Client: The target is a PIN domain-containing protein from Actinomycetes: MSGTWVLDSEALSLYLRGDRAMTARLAVASKRDVRVITSAATIVEADPQGAHTARLAWALSRLVVEPVTKETAKEAITRMKDSGRTGGHKYALDAIVAATARAAQPPVTVLTSDLDDLKPLCGKQVEVRQV

The starting antibody Fv, numbered sequentially along each chain, is: VH: EVQLVESGGGLVQPGGSLRLSCAASGFIYKYPLSHWVRQAPGKGLEWVGWISMYSGVTDYADSVKGRFTISADTSKNTAYLQMNSLRAEDTAVYYCARQYLNIFYWGQGTLVTVSS VL: DIQMTQSPSSLSASVGDRVTITCRASQDIILDLAWYQQKPGKAPKLLIYSADILQSGVPSRFSGSGSGTDFTLTISSLQPEDFATYYCQQYDEPRVTFGQGTKVEIK

Co-folded model of the target and the binder:
């Protein structure tokens, strides 16, 4: 009875800032035996001003950080092509999040503040939920 | 299977220094926090601080900030507690604990006695 | 920092008794609470995390409840090996804190 929740950089940033709703979601994930993951690439964008360095280190200790492998990179390229999101680096981090989600143990939900970008990249098999 | 072994405890005079080690085995996670927690004789547990084994970022309790420094050697899977300007009230058993997800894995503790 | 207050600080009980220990947080910690058992000369042993999830290998006579600021550890039928000191611990923030402890003694 397990599933996977994937945090994009915006969802992770909410957790870093102590957003109570996001903190409650992660607490509930423990009770539901839900695996909470993020991509290692997400770390790049999660605290762009360096204001929450201790909270980032702490947050990474509380969730699974998935590596960006060659297989992840190949899938990210495919997702950009299939969704028509080509043209360089603009979508690369979102595509890596989507590739990570598509490889995770279903049912998979991506938590993001930007449904418009993530839904096409994730495809129909991955739920995308606004936070 | 996770084992944590503290070492380096002993008797030291007030104002002195001591370095504790916490070597971990069977724990192969990239992003854990390594905590230090102490317990004075007959007293409760007091958090001292932690280091991220991933980034080297630290945080400290106010009671030790400026006197204690936590460091790590990730190649040896070992965390360290450097204690300077020791006071009698720093006398305690010092435990290390590794945190990943919602679980803490504890060592056996090492005794530090600060006395003239 | 989040202060954790346990009650009572000590209690005496007999084998077979139902024992209840409470822990109050100074602010909402949602479900981010753990319970530990500690025997003299030993490291703390994790019993419960996330307020009510039993750690693997812990007997089912231990249970936890609560959310927000008020939490409870219950031992449904006290056994001889349960005479120990119990601590709650919050981990809702990076600066974890512990309750002052509850000593459970034989009557």
């Amino acid at each position: 009875m397990s599933g996977t929740w994937v945090l994009d950089s915006e969802a992770l940033s909410l957790y870093l800032r102590g957003d109570r709703a996001m903190t409650a979601r992660l607490a509930v994930a423990s009770k539901r035996d839900v695996r909470v993951i993020t991509s290692a690439a997400t770390i790049v964008e999660a605290d762009p001003q360096g204001a929450h360095t201790a909270r980032l280190a702490w947050a990474l200790s509380r969730l699974v950080v998935e590596p960006v492998t060659k297989e992840t990179a190949k899938e990210a390229i495919t997702r950009m092509k299939d969704s028509g999101r080509t043209g360089g680096h603009k979508y690369a981090l979102d595509a890596i999040v989507a590739a990570t989600a598509r490889a995770a143990q279903p049912p998979v939900t991506v938590l993001t503040s930007d449904l418009d970008d993530l839904k096409p990249l994730c495809g129909k098999q991955v739920e995308v939920r606004q936070v | 299977e996770v084992q944590l072994v503290e070492s380096g405890g002993g008797l030291v005079q007030p104002g002195g220094s001591l370095r504790l080690s916490c070597a971990a085995s069977g724990f192969i996670y990239k992003y854990p926090l390594s905590h230090w927690v102490r317990q004075a004789p007959g007293k409760g547990l007091e958090w001292v601080g932690w280091i991220s084994m991933y980034s080297g970022v630290t945080d400290y309790a106010d009671s030790v900030k400026g006197r204690f420094t936590i460091s790590a050697d990730t190649s040896k899977n070992t965390a360290y507690l450097q204690m300077n300007s020791l006071r009698a009230e720093d006398t305690a058993v010092y435990y290390c604990a590794r945190q990943y997800l919602n679980i803490f894995y504890w060592g056996q503790g090492t005794l530090v006695t600060v006395s003239s | 920092d989040i202060q954790m207050t346990q009650s009572p600080s000590s209690l005496s009980a007999s084998v077979g008794d139902r024992v209840t220990i409470t822990c109050r947080a100074s602010q909402d910690i949602i479900l981010d609470l753990a319970w530990y058992q500690q025997k003299p000369g030993k490291a703390p042993k994790l019993l419960i995390y996330s307020a009510d999830i039993l750690q693997s290998g812990v007997p089912s006579r231990f249970s936890g409840s609560g959310s927000g600021t008020d939490f409870t550890l219950t031992i449904s039928s006290l056994q001889p090996e349960d005479f120990a000191t119990y601590y709650c611990q919050q981990y809702d923030e990076p600066r974890v804190t512990f309750g002052q402890g509850t000593k459970v003694e034989i009557k």

Consultant: All structures and binding effects here are predicted, not measured, and may be mistaken.

Client: Is heavy-chain N102P deleterious to binding of the target?

Consultant: Yes, it is predicted to be deleterious. This CDR-H3 asparagine hydrogen-bonds to target S30, whereas proline makes no lasting contact. Heavy-chain Y100 and L101 also lose their packing against target S61 and L63, respectively, so proline's rigid backbone may disturb the surrounding loop. The starting design remains the baseline.

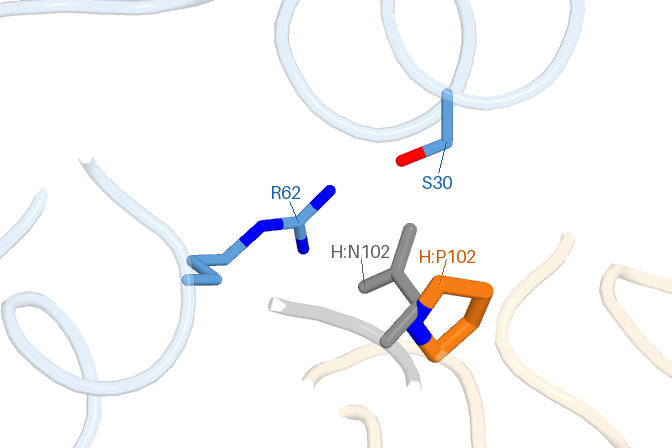
Heavy-chain N102P with target S30 and R62, showing the old side chain in gray, the new one in orange and target residues in blue. Each close-up shows one of several predicted models, with close polar atoms joined by dashes; the description keeps to bonds found in a majority of the models.

Client: Following light-chain D32P and E93L, how does the design compare with the baseline?

Consultant: It is expected to bind worse, so neither replacement is kept. In CDR-L1, D32 forms a salt bridge with target R62, which uncharged proline only grazes. In CDR-L3, E93 brushes target R55 and W58, and leucine brushes only W58. The lost charge pair is a plausible cause, but the two effects cannot be separated.

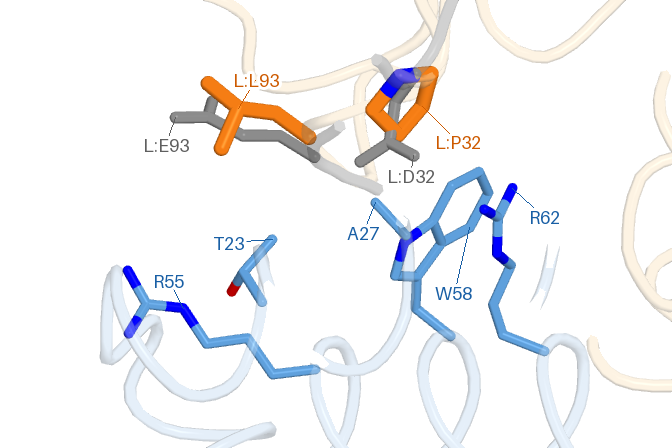
Light-chain D32P and E93L with target T23, A27, R55, W58 and R62.

Client: Identify the impact of heavy-chain Y54R on binding strength.

Consultant: Predicted binding strength decreases, and tyrosine stays. Neither side chain at this CDR-H2 position holds a consistent contact with the target. Heavy-chain Y100 loses its packing on target S61, which suggests an indirect effect, though the local contacts offer no explanation.

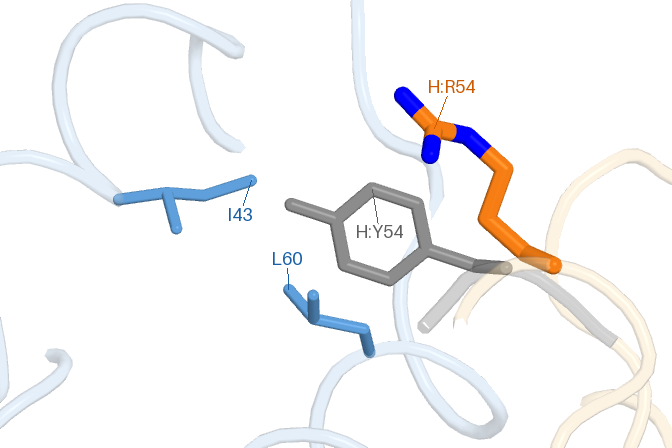
Heavy-chain Y54R with target I43 and L60.

Client: Rate light-chain D32R as a modification to binding.

Consultant: Very harmful, the predictions suggest, so aspartate stays. The baseline pairs it with target R62, while the arginine design cannot be placed reliably on the target. Its contacts are therefore unknown, but a long, positive side chain facing another arginine probably brings repulsion and crowding.

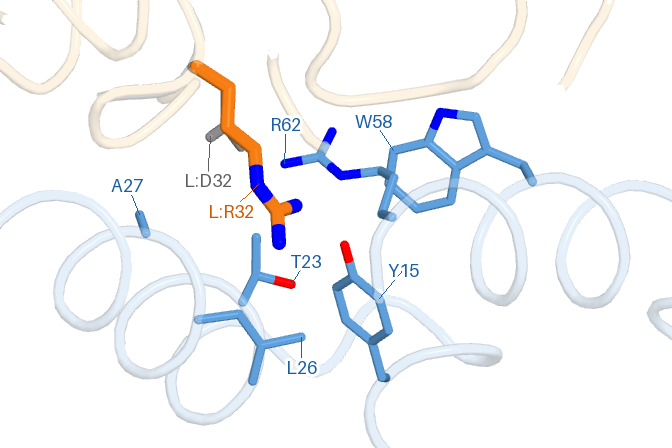
Light-chain D32R laid onto the baseline's pose, with target residues including A27, W58 and R62.

Client: Is light-chain E93Q deleterious to binding?

Consultant: No, it is predicted to be advantageous, and this design becomes the baseline. Glutamate lightly touches target R55 and W58; glutamine does the same and also grazes R20. The replacement removes a negative charge while keeping nearly the same shape, but such faint contacts do not explain the gain.

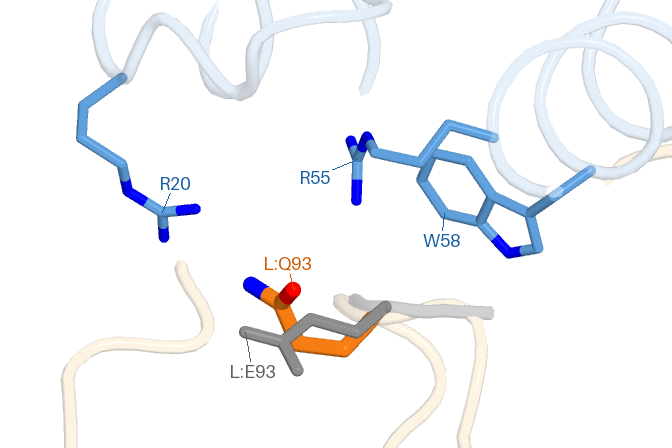
Light-chain E93Q with target R20, R55 and W58.

Client: Following light-chain L31I, how does binding compare with the baseline?

Consultant: Modelled binding is comparable, so the baseline keeps leucine. At this CDR-L1 position, both side chains rest against target A27, V28 and K31, as suits hydrophobic residues of equal size. Elsewhere, light-chain I53 gains packing on target K31, and heavy-chain N102 loses its hydrogen bond to target S30.

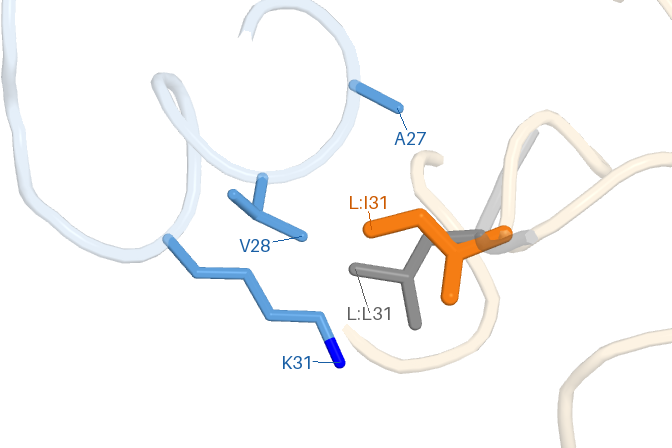
Light-chain L31I with target A27, V28 and K31.

Client: What is the impact of heavy-chain F104Y on binding strength?

Consultant: Computed binding strength increases, making this the new baseline. The CDR-H3 phenylalanine has no persistent target contact, whereas tyrosine, with its added hydroxyl, hydrogen-bonds to target R62. Heavy-chain W50 also gains packing on target W58.

In exchange, target R62 loses its salt bridge with light-chain D32 and its hydrogen bond to the backbone of light-chain Y91, and heavy-chain N102 loses its bond to target S30. The new arrangement apparently outweighs those losses.

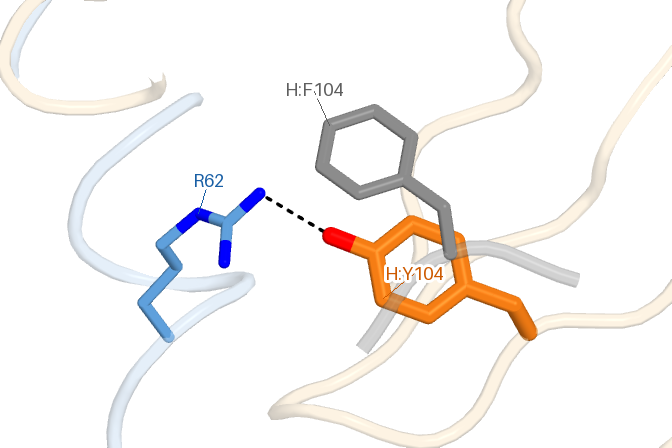
Heavy-chain F104Y with target R62.

Client: How do you rate heavy-chain Y100L?

Consultant: Strongly harmful in the predictions, so it is dropped. In the baseline, this CDR-H3 tyrosine lies against target S61 and hydrogen-bonds to the backbone of L63. Leucine, shorter and without a hydroxyl, only skims S61.

Heavy-chain W50, Q99 and Y104 also lose contacts with target W58, the S61 backbone and R62, respectively. The earlier bonds from heavy-chain N102 and light-chain D32 and Y91 return, but evidently do not compensate. The tyrosine seems to support a wider network of contacts.

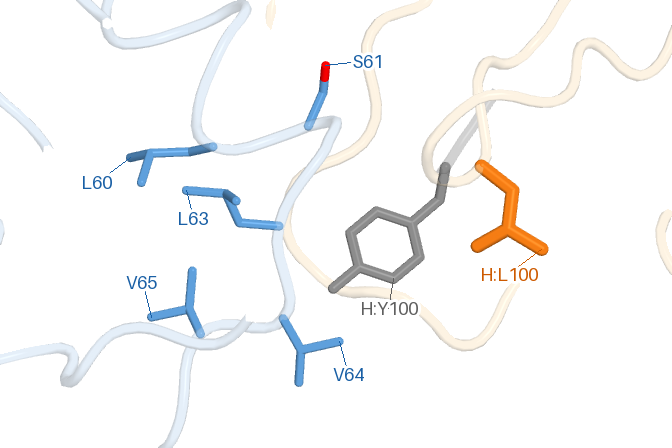
Heavy-chain Y100L with target L60, S61, L63, V64 and V65.

Client: Is heavy-chain N102I deleterious to binding?

Consultant: Yes, the computed effect is deleterious, and asparagine stays. Both side chains only brush target S30 and R62, so the differences lie elsewhere. Heavy-chain Y100 and Y104 lose their hydrogen bonds, and heavy-chain Y54 loses the packing it now has on target L60, although light-chain D32 and Y91 regain their bonds to target R62. Like proline, branched isoleucine may unsettle the shape of CDR-H3.

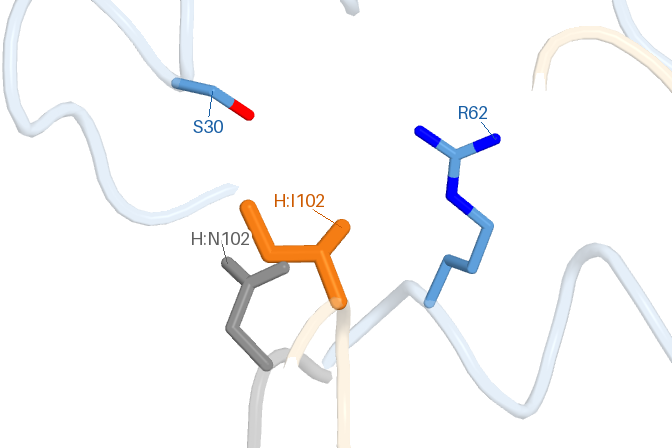
Heavy-chain N102I with target S30 and R62.

Client: Following heavy-chain Y100T and Y104W, how does the design compare with the baseline?

Consultant: It is predicted to bind worse, so both tyrosines remain. Threonine scarcely reaches target S61 and lacks the bond to the L63 backbone, while tryptophan loses the bond to target R62. Heavy-chain Y29 gains hydrogen bonds to the target backbone at L60 and L63, which may soften the loss. Neither replacement can be blamed alone.

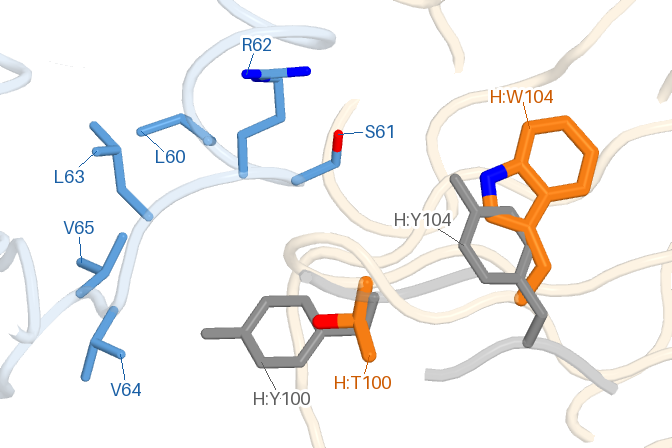
Heavy-chain Y100T and Y104W with target residues L60 through V65.

Client: Identify the impact of heavy-chain D59E together with light-chain L31I.

Consultant: Predicted binding strength increases, and both enter the baseline. In CDR-H2, glutamate grazes target A54 just as aspartate does, and the light-chain isoleucine keeps leucine's packing on target A27, V28 and K31. L31I alone is neutral on an earlier baseline, which hints at a role for D59E or the combination, but the unchanged contacts leave the gain unexplained.

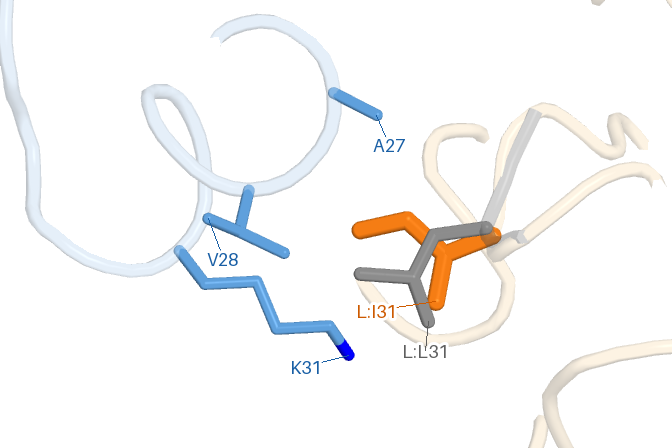
Light-chain L31I with target A27, V28 and K31.

Client: Rate heavy-chain K30E with light-chain Q93E.

Consultant: Neutral, most likely, going by the predictions, so the baseline is unchanged. Heavy-chain position 30, in CDR-H1, makes no stable target contact with either charge. Light-chain position 93 still brushes target R55 and W58. Q93E undoes an earlier favorable replacement, so either K30E offsets it or glutamine matters less in this baseline.

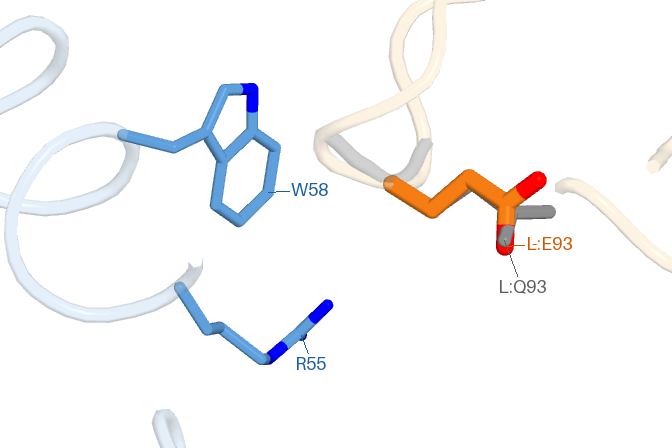
Light-chain Q93E with target R55 and W58.

Client: Are heavy-chain L101F and light-chain S50N together deleterious to binding?

Consultant: Yes, they are expected to be deleterious, and neither is kept. Like leucine, the CDR-H3 phenylalanine forms a backbone-to-backbone hydrogen bond with target S61 and packs against R62 and L63. Like serine, the CDR-L2 asparagine hydrogen-bonds to target S30.

However, heavy-chain Q99 loses its bond to the target S61 backbone, and light-chain I31 and I53 lose packing on target V28 and S30, respectively. One or both larger side chains may nudge their neighbors out of place.

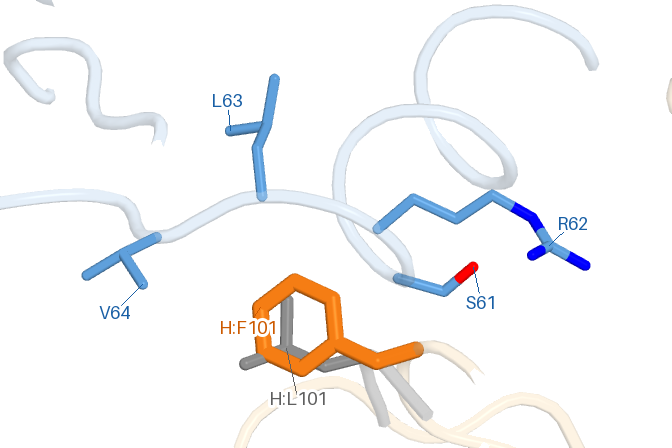
Heavy-chain L101F with target S61, R62, L63 and V64.

Client: Following light-chain D52W, how does binding compare with the baseline?

Consultant: Modelled binding is worse, so aspartate stays. Its salt bridge from CDR-L2 to target K31 gives way to tryptophan lying against that lysine, and light-chain I31 loses packing on target V28. An opposite charge appears to suit this site better than a large aromatic surface.

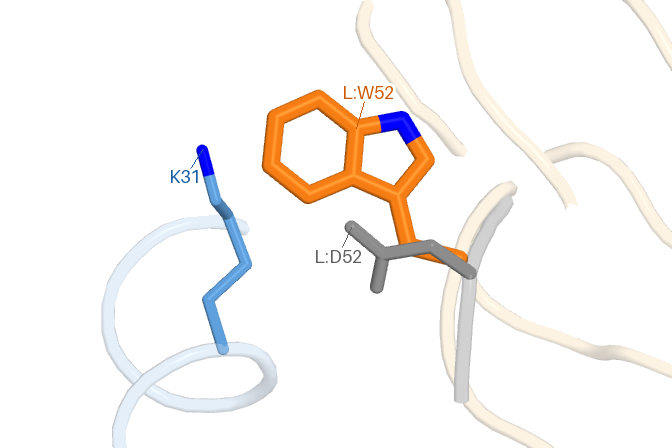
Light-chain D52W with target K31.

Client: Identify the impact of heavy-chain Y104H on binding strength.

Consultant: Computed binding strength decreases, and tyrosine stays. Histidine can form hydrogen bonds, but it loses tyrosine's bond to target R62, perhaps because it is shorter. Heavy-chain Q99 and Y100 also lose their bonds to the target backbone, and heavy-chain L101 no longer packs against target L63. The salt bridge from light-chain D32 returns without making up the difference.

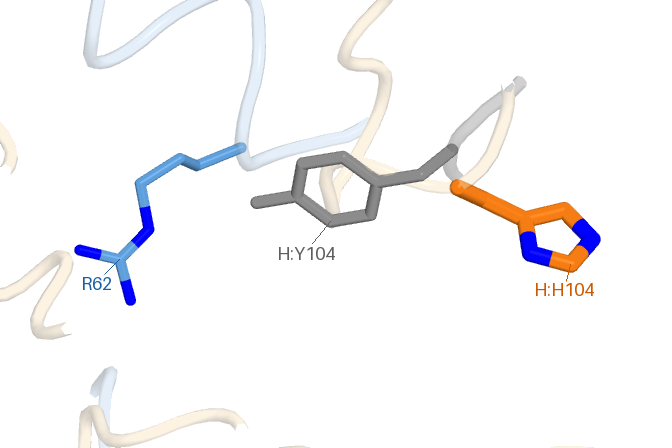
Heavy-chain Y104H with target R62.

Client: Which design is best overall?

Consultant: The one carrying heavy-chain D59E and F104Y with light-chain L31I and E93Q. It is predicted to bind far better than the start, and its interface is modelled with confidence.

Its sequence is: VH: EVQLVESGGGLVQPGGSLRLSCAASGFIYKYPLSHWVRQAPGKGLEWVGWISMYSGVTEYADSVKGRFTISADTSKNTAYLQMNSLRAEDTAVYYCARQYLNIYYWGQGTLVTVSS VL: DIQMTQSPSSLSASVGDRVTITCRASQDIIIDLAWYQQKPGKAPKLLIYSADILQSGVPSRFSGSGSGTDFTLTISSLQPEDFATYYCQQYDQPRVTFGQGTKVEIK

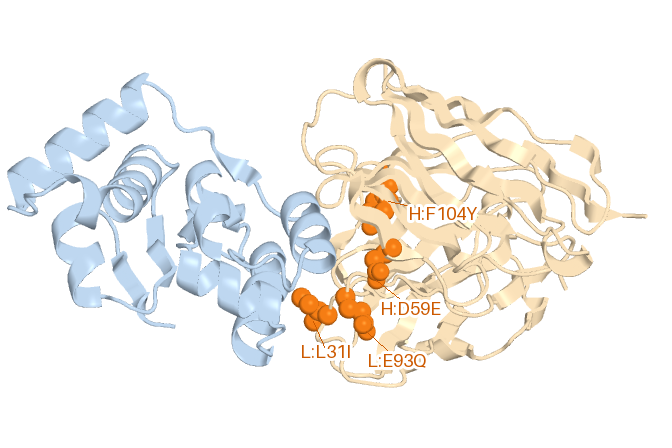
The final complex, with the target in pale blue, the binder in pale orange and side chains that differ from the start as orange spheres.

Client: What does this target want from a binder?

Consultant: The predictions favor a CDR-H3 that grips target S61 through L63. That means heavy-chain Q99, Y100 and L101 bonding to the target backbone, and heavy-chain Y104 reaching target R62. Tyrosine fares best among the residues tried at both 100 and 104. Around this loop, heavy-chain Y31, L33, W50, Y54 and V57 and light-chain P94 supply aromatic and hydrophobic packing along the target from A54 to V65.

On the light chain, the favored design has acidic D52 and D92 facing target K31 and R20, aliphatic residues at 30, 31 and 53 against the target helix from T23 to K31, and small, polar S50 bonding to target S30. Heavy-chain E59 and light-chain Q93 accompany predicted gains without a clear structural reason.

The predictions argue most strongly against arginine at light-chain 32 and leucine at heavy-chain 100. They also disfavor proline or isoleucine at heavy-chain 102, arginine at heavy-chain 54, histidine at heavy-chain 104, and trading the light-chain D52 salt bridge for bulk.